# A nanobody against a Bacillales DUF2750 protein

## The starting complex

The starting design was a 113-residue nanobody (VHH) modelled against a DUF2750 domain-containing protein from Bacillales, whose sequence here may be a single domain.

Target: MLQIRGEIQMNLEIDSQRRYQQFLSRTIQTNEVWGLVNKDGWCVCPSNDFLDTDVMLFWSDRAYANQCAIEEWSNYTPQEIPLTEFIDQWLTGMNEDGLMVGLNWNVQLIGLELEPLKVKADFELKL

Starting nanobody: DVQLVESGGGLVQPGGSLRLSCAASESSFSSYSMAWYRQGPGEQRELVAVIYSSGSTNYADSVKGRFTISRDNAKNMVYLLMSNLRPEDTAVYYCNRMWGGPWGQGTQVTVSS

A model of the two together, with the target as the first chain:
Amino acid sequence: MLQIRGEIQMNLEIDSQRRYQQFLSRTIQTNEVWGLVNKDGWCVCPSNDFLDTDVMLFWSDRAYANQCAIEEWSNYTPQEIPLTEFIDQWLTGMNEDGLMVGLNWNVQLIGLELEPLKVKADFELKL
Amino acid sequence: DVQLVESGGGLVQPGGSLRLSCAASESSFSSYSMAWYRQGPGEQRELVAVIYSSGSTNYADSVKGRFTISRDNAKNMVYLLMSNLRPEDTAVYYCNRMWGGPWGQGTQVTVSS
């Protein structure tokens, strides 16, 4: 039982790392970043790791974003952000405003919570 | 919630200048990063300029050197000074917090050749 639970947790961490790396590689290839937006703004959820902190969510593909537009987010629609704008303005702004970023989270909203400047640095290493 | 009122748009010839204003009603205005967006005919809304809560600024490549964003936290105002205007700058311009909130009516800028 405990060893099986440990293996499930490790698989979730590996999958979250894989989805982050996929986000980096696919957005560099397409020059596209996708978020979910409604009349009130861009989708955001509370951090699991930090009190009083919000996580902004983005995906590498429209279809990935659209899969998460369910239940409480069913009135959101995918919207594209050019990658250069995301790196130069959005990641900088999220850092200035004390937000974390979640990239390619699955439909159960499981994924890494990342510091915006860490993500910016990772892009700069790959570009 | 937050009320944002854009003004200052109009009809201008290429090469001209306009200053857009954005009045905010929110008491914690100074703690937010504020942005100007624009939406041309048949286009998606795009980020034009941002002034971060720190006071630093950033611009879309298409407007760098021509547009200047500024803020007056004492008056809860954000401004966009547009110089050397081009026909492709024709759009409805919107002010908002960078991360969203309800969109207002915007202010129309028309640059006619």

All structures were computed, and every statement about binding is a prediction drawn from a modelled interface, not a measurement. Numbering runs sequentially along each chain, without an antibody scheme.

The nanobody lay along a helical stretch of the target, from Glu85 to Asp97. Its Ser33 (CDR1) and Ser54 (CDR2) hydrogen-bonded to target Asp97 and Glu96, respectively. Tyr52 (CDR2) covered target Thr92, Gly93 and Glu96 and bonded to the Gln89 backbone, while Leu47 (framework), Asn58 (CDR2) and Met98 (CDR3) gathered around Gln89. Trp99 (CDR3) rested on a hydrophobic patch formed by target Met56, Trp90, Gly93, Met94 and Leu99, and Gly101 reached a target loop at Asp40.

Each round made substitutions in the parent sequence, the best nanobody up to that point, and was judged against it.

## The target loop and the acidic end of the helix

In round 1, Gly101Thr left predicted binding essentially unchanged. Threonine kept the backbone hydrogen bond that this CDR3 glycine made with target Asp40 and added packing against Asp40 and Gly41. The extra contact brought no evident benefit, and the parent stayed.

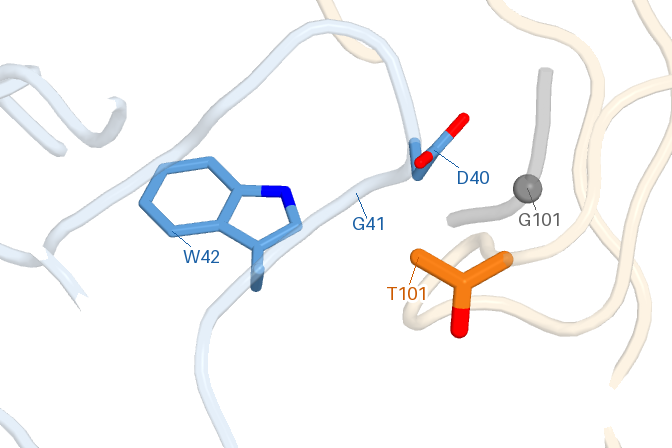
Gly101Thr beside target Asp40, Gly41 and Trp42, with the old side chain in gray, the new one in orange and target residues in blue. Only one of the repeated predictions is pictured each time, with dashes for its possible hydrogen bonds; the text counts only contacts that most of the models share.

Round 2 tried Ser33Gly, and the modelled interaction got weaker. The CDR1 serine had hydrogen-bonded to target Asp97, whereas the glycine variant could not be placed reliably. A small hydroxyl suits a carboxylate partner, so its removal plausibly cost an anchor.

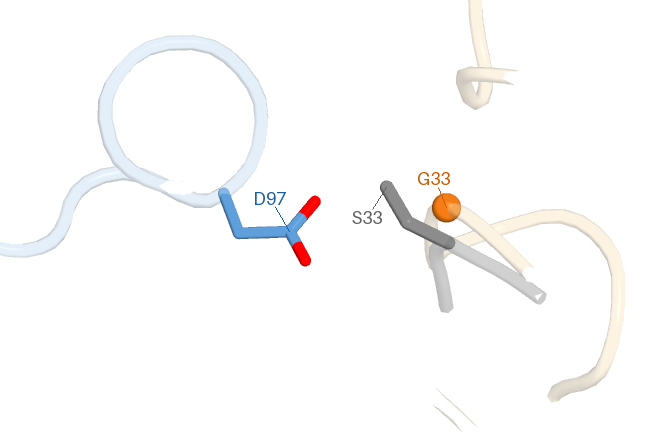
Ser33Gly with target Asp97.

Ser33Trp + Tyr52Leu, in round 3, reduced predicted binding and left the pose uncertain. The pair put a bulky ring in place of the serine bonded to target Asp97, and took away the tyrosine lying over Thr92, Gly93 and Glu96. Either could have disturbed the fit.

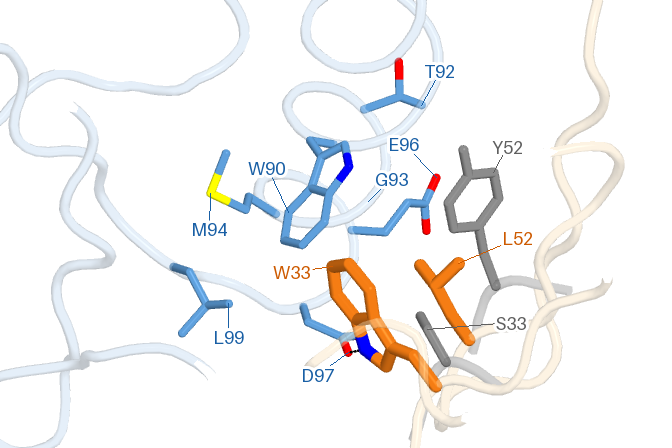
Ser33Trp + Tyr52Leu among target Trp90, Thr92, Gly93, Met94, Glu96, Asp97 and Leu99.

With Ser53Asn + Pro102Ser in round 4, predicted affinity increased. Ser53 (CDR2) had only grazed target Glu96 and Asp97, but the longer asparagine hydrogen-bonded to Asp97. Pro102 (CDR3) had hardly met the target loop, whereas serine bonded to the Lys39 backbone through both main chain and side chain. Unlike proline, serine has a backbone NH to donate. Binder Met98 lost its packing on target Trp90. The credit could not be divided, and both substitutions entered the parent sequence.

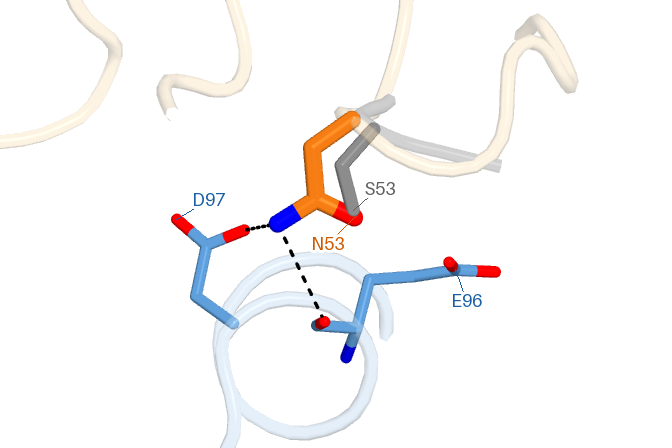
Ser53Asn next to target Glu96 and Asp97.

## The hydrophobic patch and its surroundings

In round 5, Trp99Phe improved predicted binding. Phenylalanine kept the packing on target Met56, Trp90, Gly93, Met94 and Leu99, along with a backbone hydrogen bond to Trp42 that the parent now had, but gave up the indole's bond to Asp97. Binder Met98 regained target Trp90 and binder Arg97 bonded to the target Asp40 backbone, although binder Asp1 came near that like charge. The smaller ring may have let CDR3 settle more closely. Phe99 was carried forward.

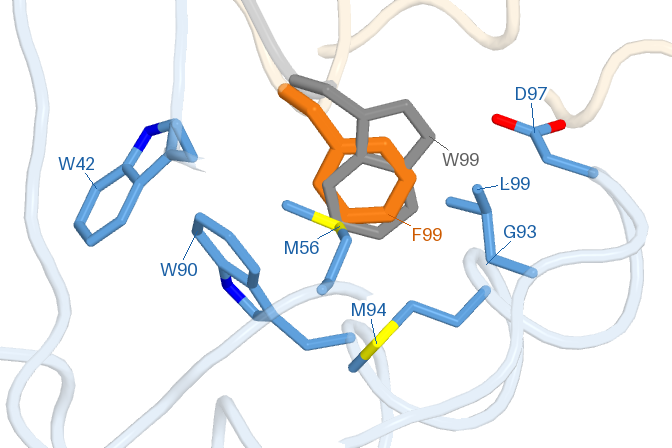
Trp99Phe against target Trp42, Met56, Trp90, Gly93, Met94, Asp97 and Leu99.

Round 6 combined Tyr52Ile + Gly101Asp, and predicted affinity decreased sharply, with no dependable pose. Isoleucine removed the ring and hydroxyl that had engaged the target helix. Aspartate put a negative charge where Gly101, by now only skimming the loop, lay near target Asp40. Both were plausible liabilities.

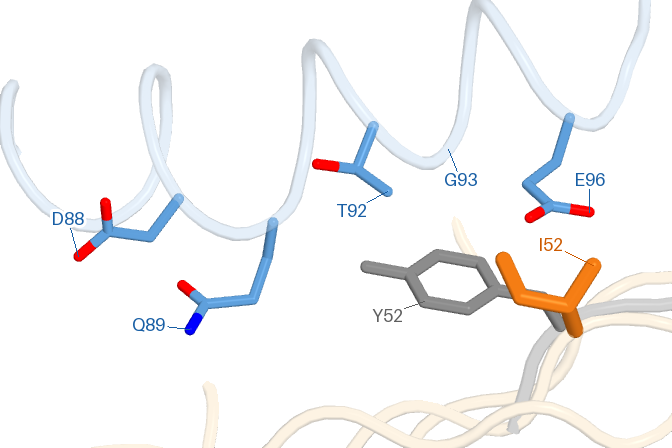
Tyr52Ile laid onto the earlier design's pose, with target Asp88, Gln89, Thr92, Gly93 and Glu96.

Gly100Asn, in round 7, was predicted to be damaging. Like the CDR3 glycine before it, asparagine only brushed the target loop around Gly41 and Trp42. Meanwhile binder Arg97 lost its bond to target Asp40 and Met98 lost target Gln89, though Asp1 moved clear of Asp40. Glycine may have allowed a backbone shape that positioned its neighbours.

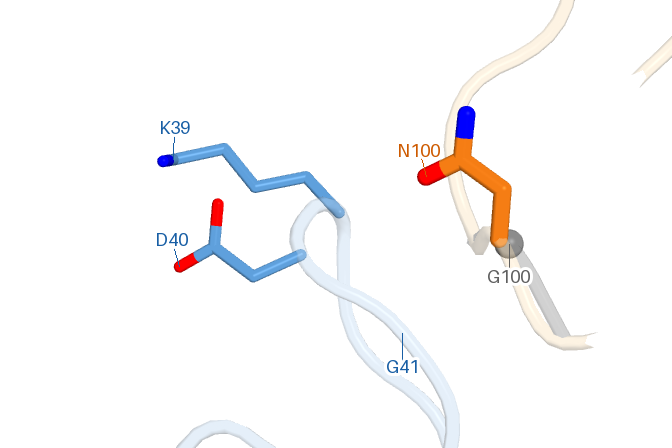
Gly100Asn near target Lys39, Asp40 and Gly41.

After Met98Val in round 8, the modelled interaction got much weaker and no trustworthy placement emerged. The long, flexible CDR3 methionine had spread over target Gln89, Trp90 and Gly93. Valine is also hydrophobic, but it is short and branched near the backbone, and probably could not fill the same space.

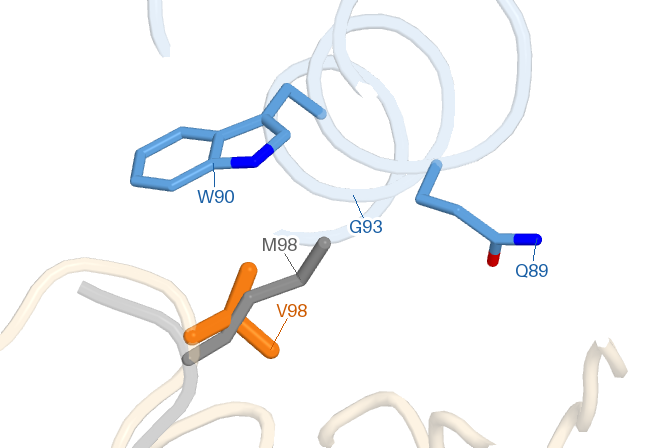
Met98Val facing target Gln89, Trp90 and Gly93.

## The CDR2 edge and the CDR3 turn

Round 9 introduced Asn53Asp + Gly101Phe, which reduced predicted binding. Aspartate traded the hydrogen bond to target Asp97 for a like charge beside Glu96 and Asp97. Phenylalanine reached target Val37 and Gln79, but binder Phe99 and Ser102 lost bonds to the backbones of target Trp42 and Lys39. Repulsion and a displaced CDR3 may both have contributed.

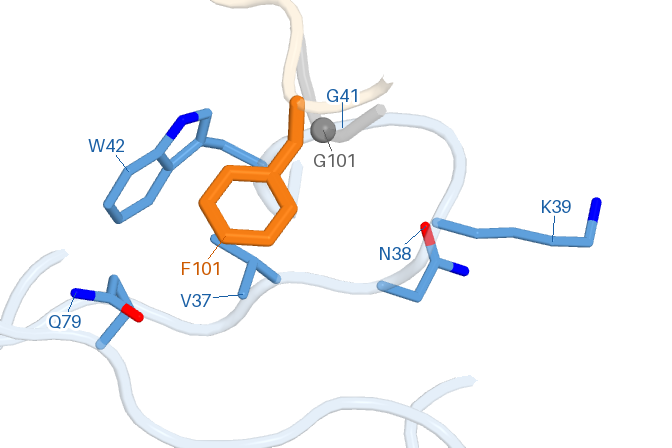
Gly101Phe with target Val37, Asn38, Lys39, Gly41, Trp42 and Gln79.

Asn58Ser + Arg97Ser, in round 10, was predicted to be tolerated, with no clear gain. Asn58 had bonded to the target Asp88 backbone and leaned on Gln89, while serine hydrogen-bonded to Gln89 instead. Binder Ser97 (CDR3) lacked the arginine's bond to target Asp40 and made no lasting contact. New bonds from binder Asn53 and Ser54 to target Glu96 may have compensated. The parent was kept.

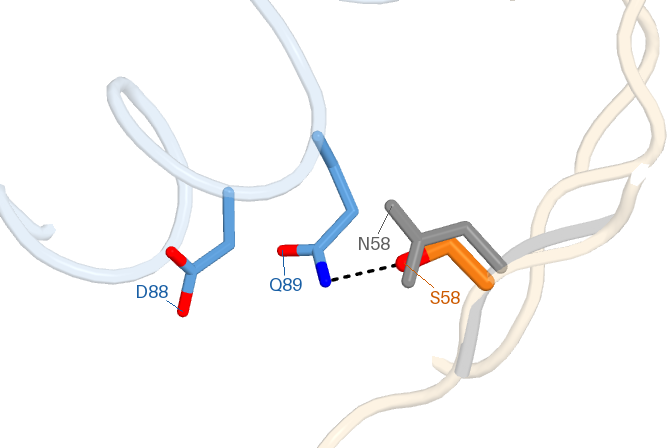
Asn58Ser beside target Asp88 and Gln89.

In round 11, Gly101Leu made predicted affinity decrease steeply. Leucine pressed against target Asp40 and Gly41, which glycine had only skimmed. Binder Asn53 gained a bond to target Glu96, but Arg97 and Phe99 lost theirs to the backbones of target Asp40 and Trp42. The side chain seemed to push CDR3 out of register with the loop. Bulk alone did not explain the severity, since the variant carrying the larger phenylalanine had suffered less.

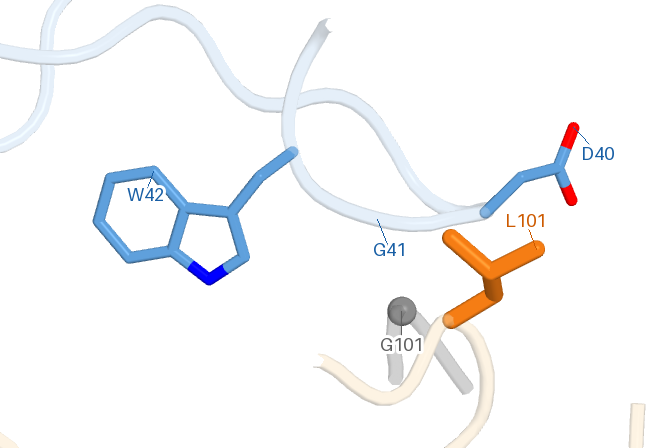
Gly101Leu with target Asp40, Gly41 and Trp42, the old binder laid onto the new pose.

The CDR2 pair Asn58Asp + Tyr59Pro, in round 12, was predicted to be advantageous. Aspartate still lay against target Gln89 but dropped the bond to the Asp88 backbone, and proline, like tyrosine, scarcely met Gln89. Elsewhere, binder Asn53 gained a bond to the target Glu96 backbone, and binder Asp1 left the vicinity of target Asp40. Those shifts had also occurred in variants that did not improve, so the contacts did not really explain the gain. Both substitutions joined the parent sequence.

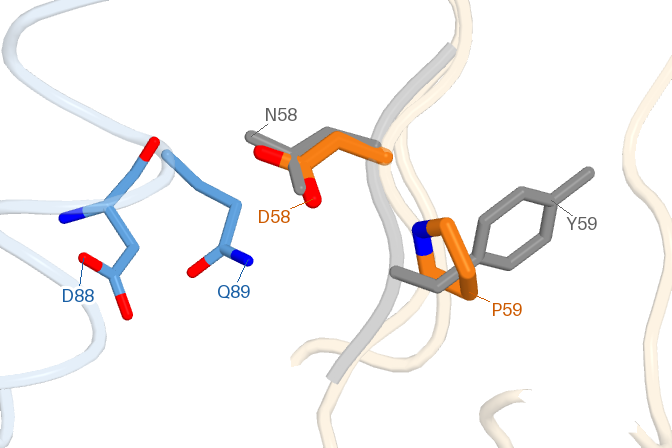
Asn58Asp + Tyr59Pro near target Asp88 and Gln89.

With Ser54His + Ser102Tyr in round 13, the modelled interaction got weaker. Histidine preserved the hydrogen bond to target Glu96. Tyrosine lay against target Asn38 and Lys39 but lost the serine's main-chain bond to Lys39. That loss was the more visible cost, although histidine was not tested alone.

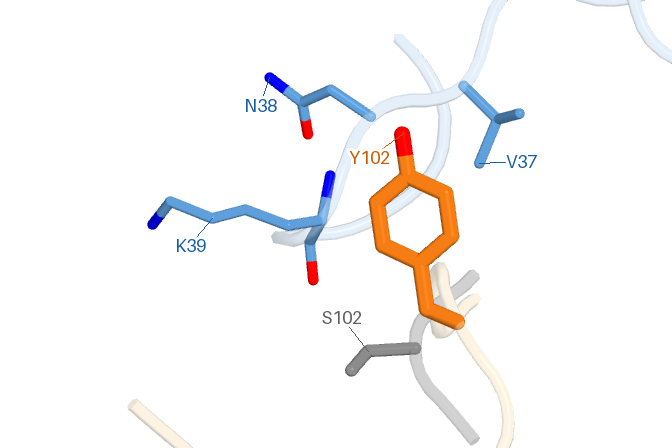
Ser102Tyr with target Val37, Asn38 and Lys39, the old binder laid onto the new pose.

Round 14 returned to Gly101Thr, and this time predicted binding was reduced. Where glycine had made only glancing contact, threonine packed against target Val37 and Gly41 and bonded to the Lys39 and Gly41 backbones. However, binder Phe99 lost its backbone bond to target Trp42, as it had with phenylalanine and leucine at 101. That bond was not among the starting design's contacts, which may explain why threonine was harmless in round 1.

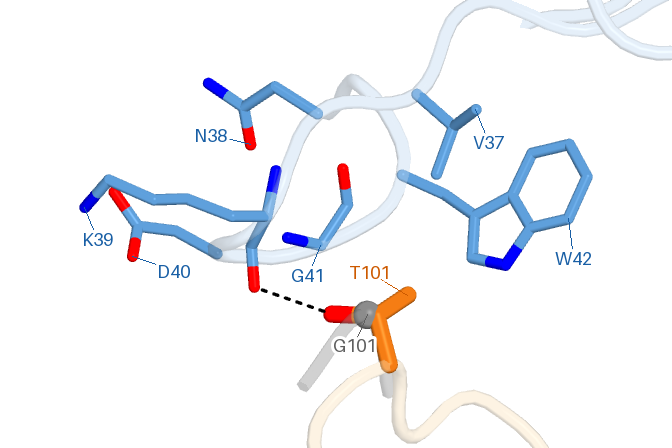
Gly101Thr along target Val37, Asn38, Lys39, Asp40, Gly41 and Trp42.

## The helix face and the CDR3 core

Tyr52Thr, in round 15, was predicted to be highly damaging, and the variant found no convincing pose. The tyrosine no longer bonded to target Gln89 in this parent but still covered Thr92, Gly93 and Glu96. A helical glycine leaves a flat surface that suits a ring, and threonine probably could not span it. The earlier variants with leucine and isoleucine here were consistent with that reading.

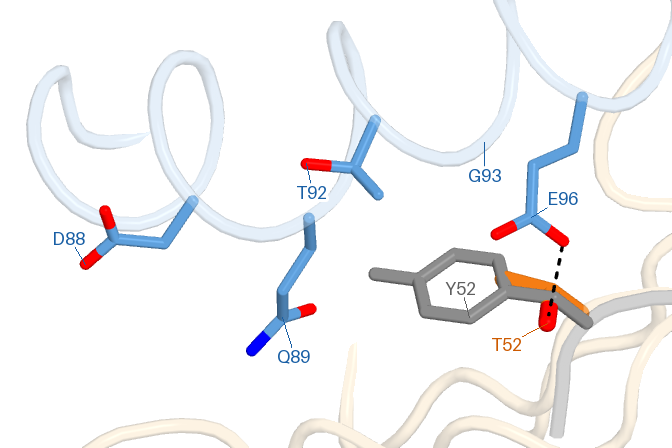
Tyr52Thr over target Asp88, Gln89, Thr92, Gly93 and Glu96.

In round 16, Gly100Tyr decreased predicted affinity. Despite its size, tyrosine made only marginal contact with target Asp40 and Gly41, much as glycine had with Gly41 and Trp42. Binder Ser33 gained a backbone bond to target Asp97, but Met98 slipped off target Gly93. As with asparagine, a side chain here seemed to unsettle Met98 without finding a partner.

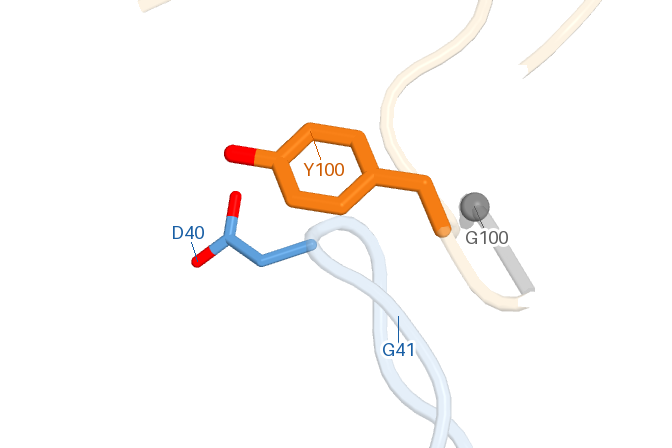
Gly100Tyr near target Asp40 and Gly41.

Round 17 paired Asn53Ser + Phe99Pro, and the modelled interaction got weaker. Serine kept the asparagine's bonds to target Glu96 and Asp97. Proline stayed on the hydrophobic patch but no longer reached target Leu99 and, having no backbone NH, lost the bond to Trp42. Binder Met98 also left target Gly93, while binder Tyr37 gained a bond to target Glu85. The contacts pointed toward proline as the cause, without isolating it.

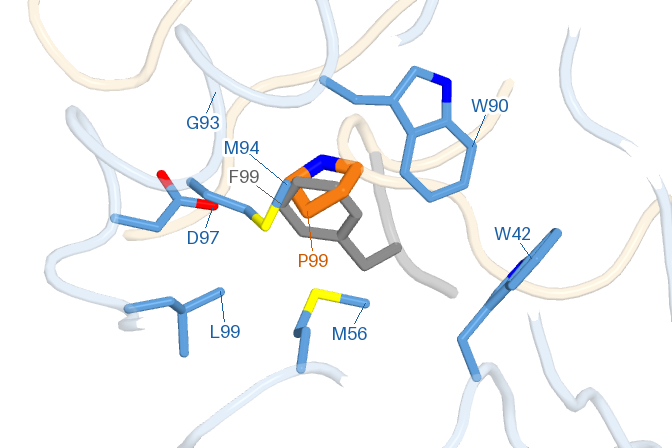
Phe99Pro against target Trp42, Met56, Trp90, Gly93, Met94, Asp97 and Leu99.

## What the target wants from a binder

The best design came from round 12 and carried Ser53Asn + Asn58Asp + Tyr59Pro + Trp99Phe + Pro102Ser. Its predicted binding was greatly improved over the start, with moderate confidence in the modelled interface.

Best nanobody: DVQLVESGGGLVQPGGSLRLSCAASESSFSSYSMAWYRQGPGEQRELVAVIYNSGSTDPADSVKGRFTISRDNAKNMVYLLMSNLRPEDTAVYYCNRMFGGSWGQGTQVTVSS

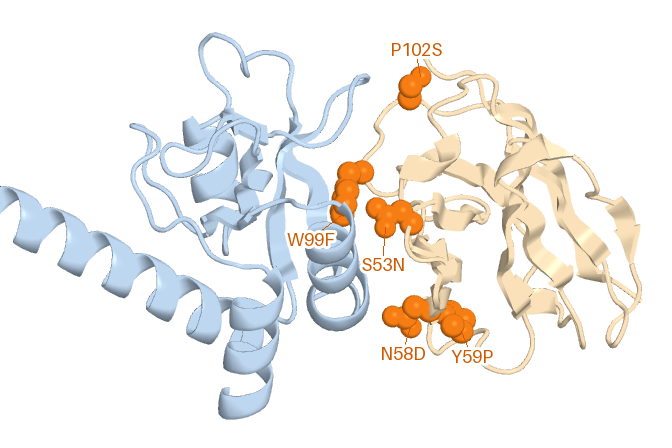
The whole final complex, with the target in pale blue, the binder in pale orange and side chains that differ from the start as orange spheres.

The predictions favored a hydrophobic core of three binder residues: an aromatic ring at 52 over target Thr92 and Gly93, a long, flexible methionine at 98 against Gln89 and Trp90, and phenylalanine at 99 on the patch around Met56 and Met94. Beside target Glu96 and Asp97, they favored compact, neutral hydrogen-bond donors, namely binder Ser33, Asn53 and Ser54. Binder position 58, next to target Gln89, accepted several small polar residues.

Along the target loop, the models preferred main-chain pairing to added bulk, with binder Phe99 bonded to target Trp42, Ser102 bonded to target Lys39, and glycines at 100 and 101 between them. They argued against side chains on those glycines once this pairing had formed, and against smaller branched residues at 52 or 98. More tentatively, since these changes were only tested in pairs, they disfavored proline at 99 and negative charge at 53 or 101, where the binder faced the target's own carboxylates.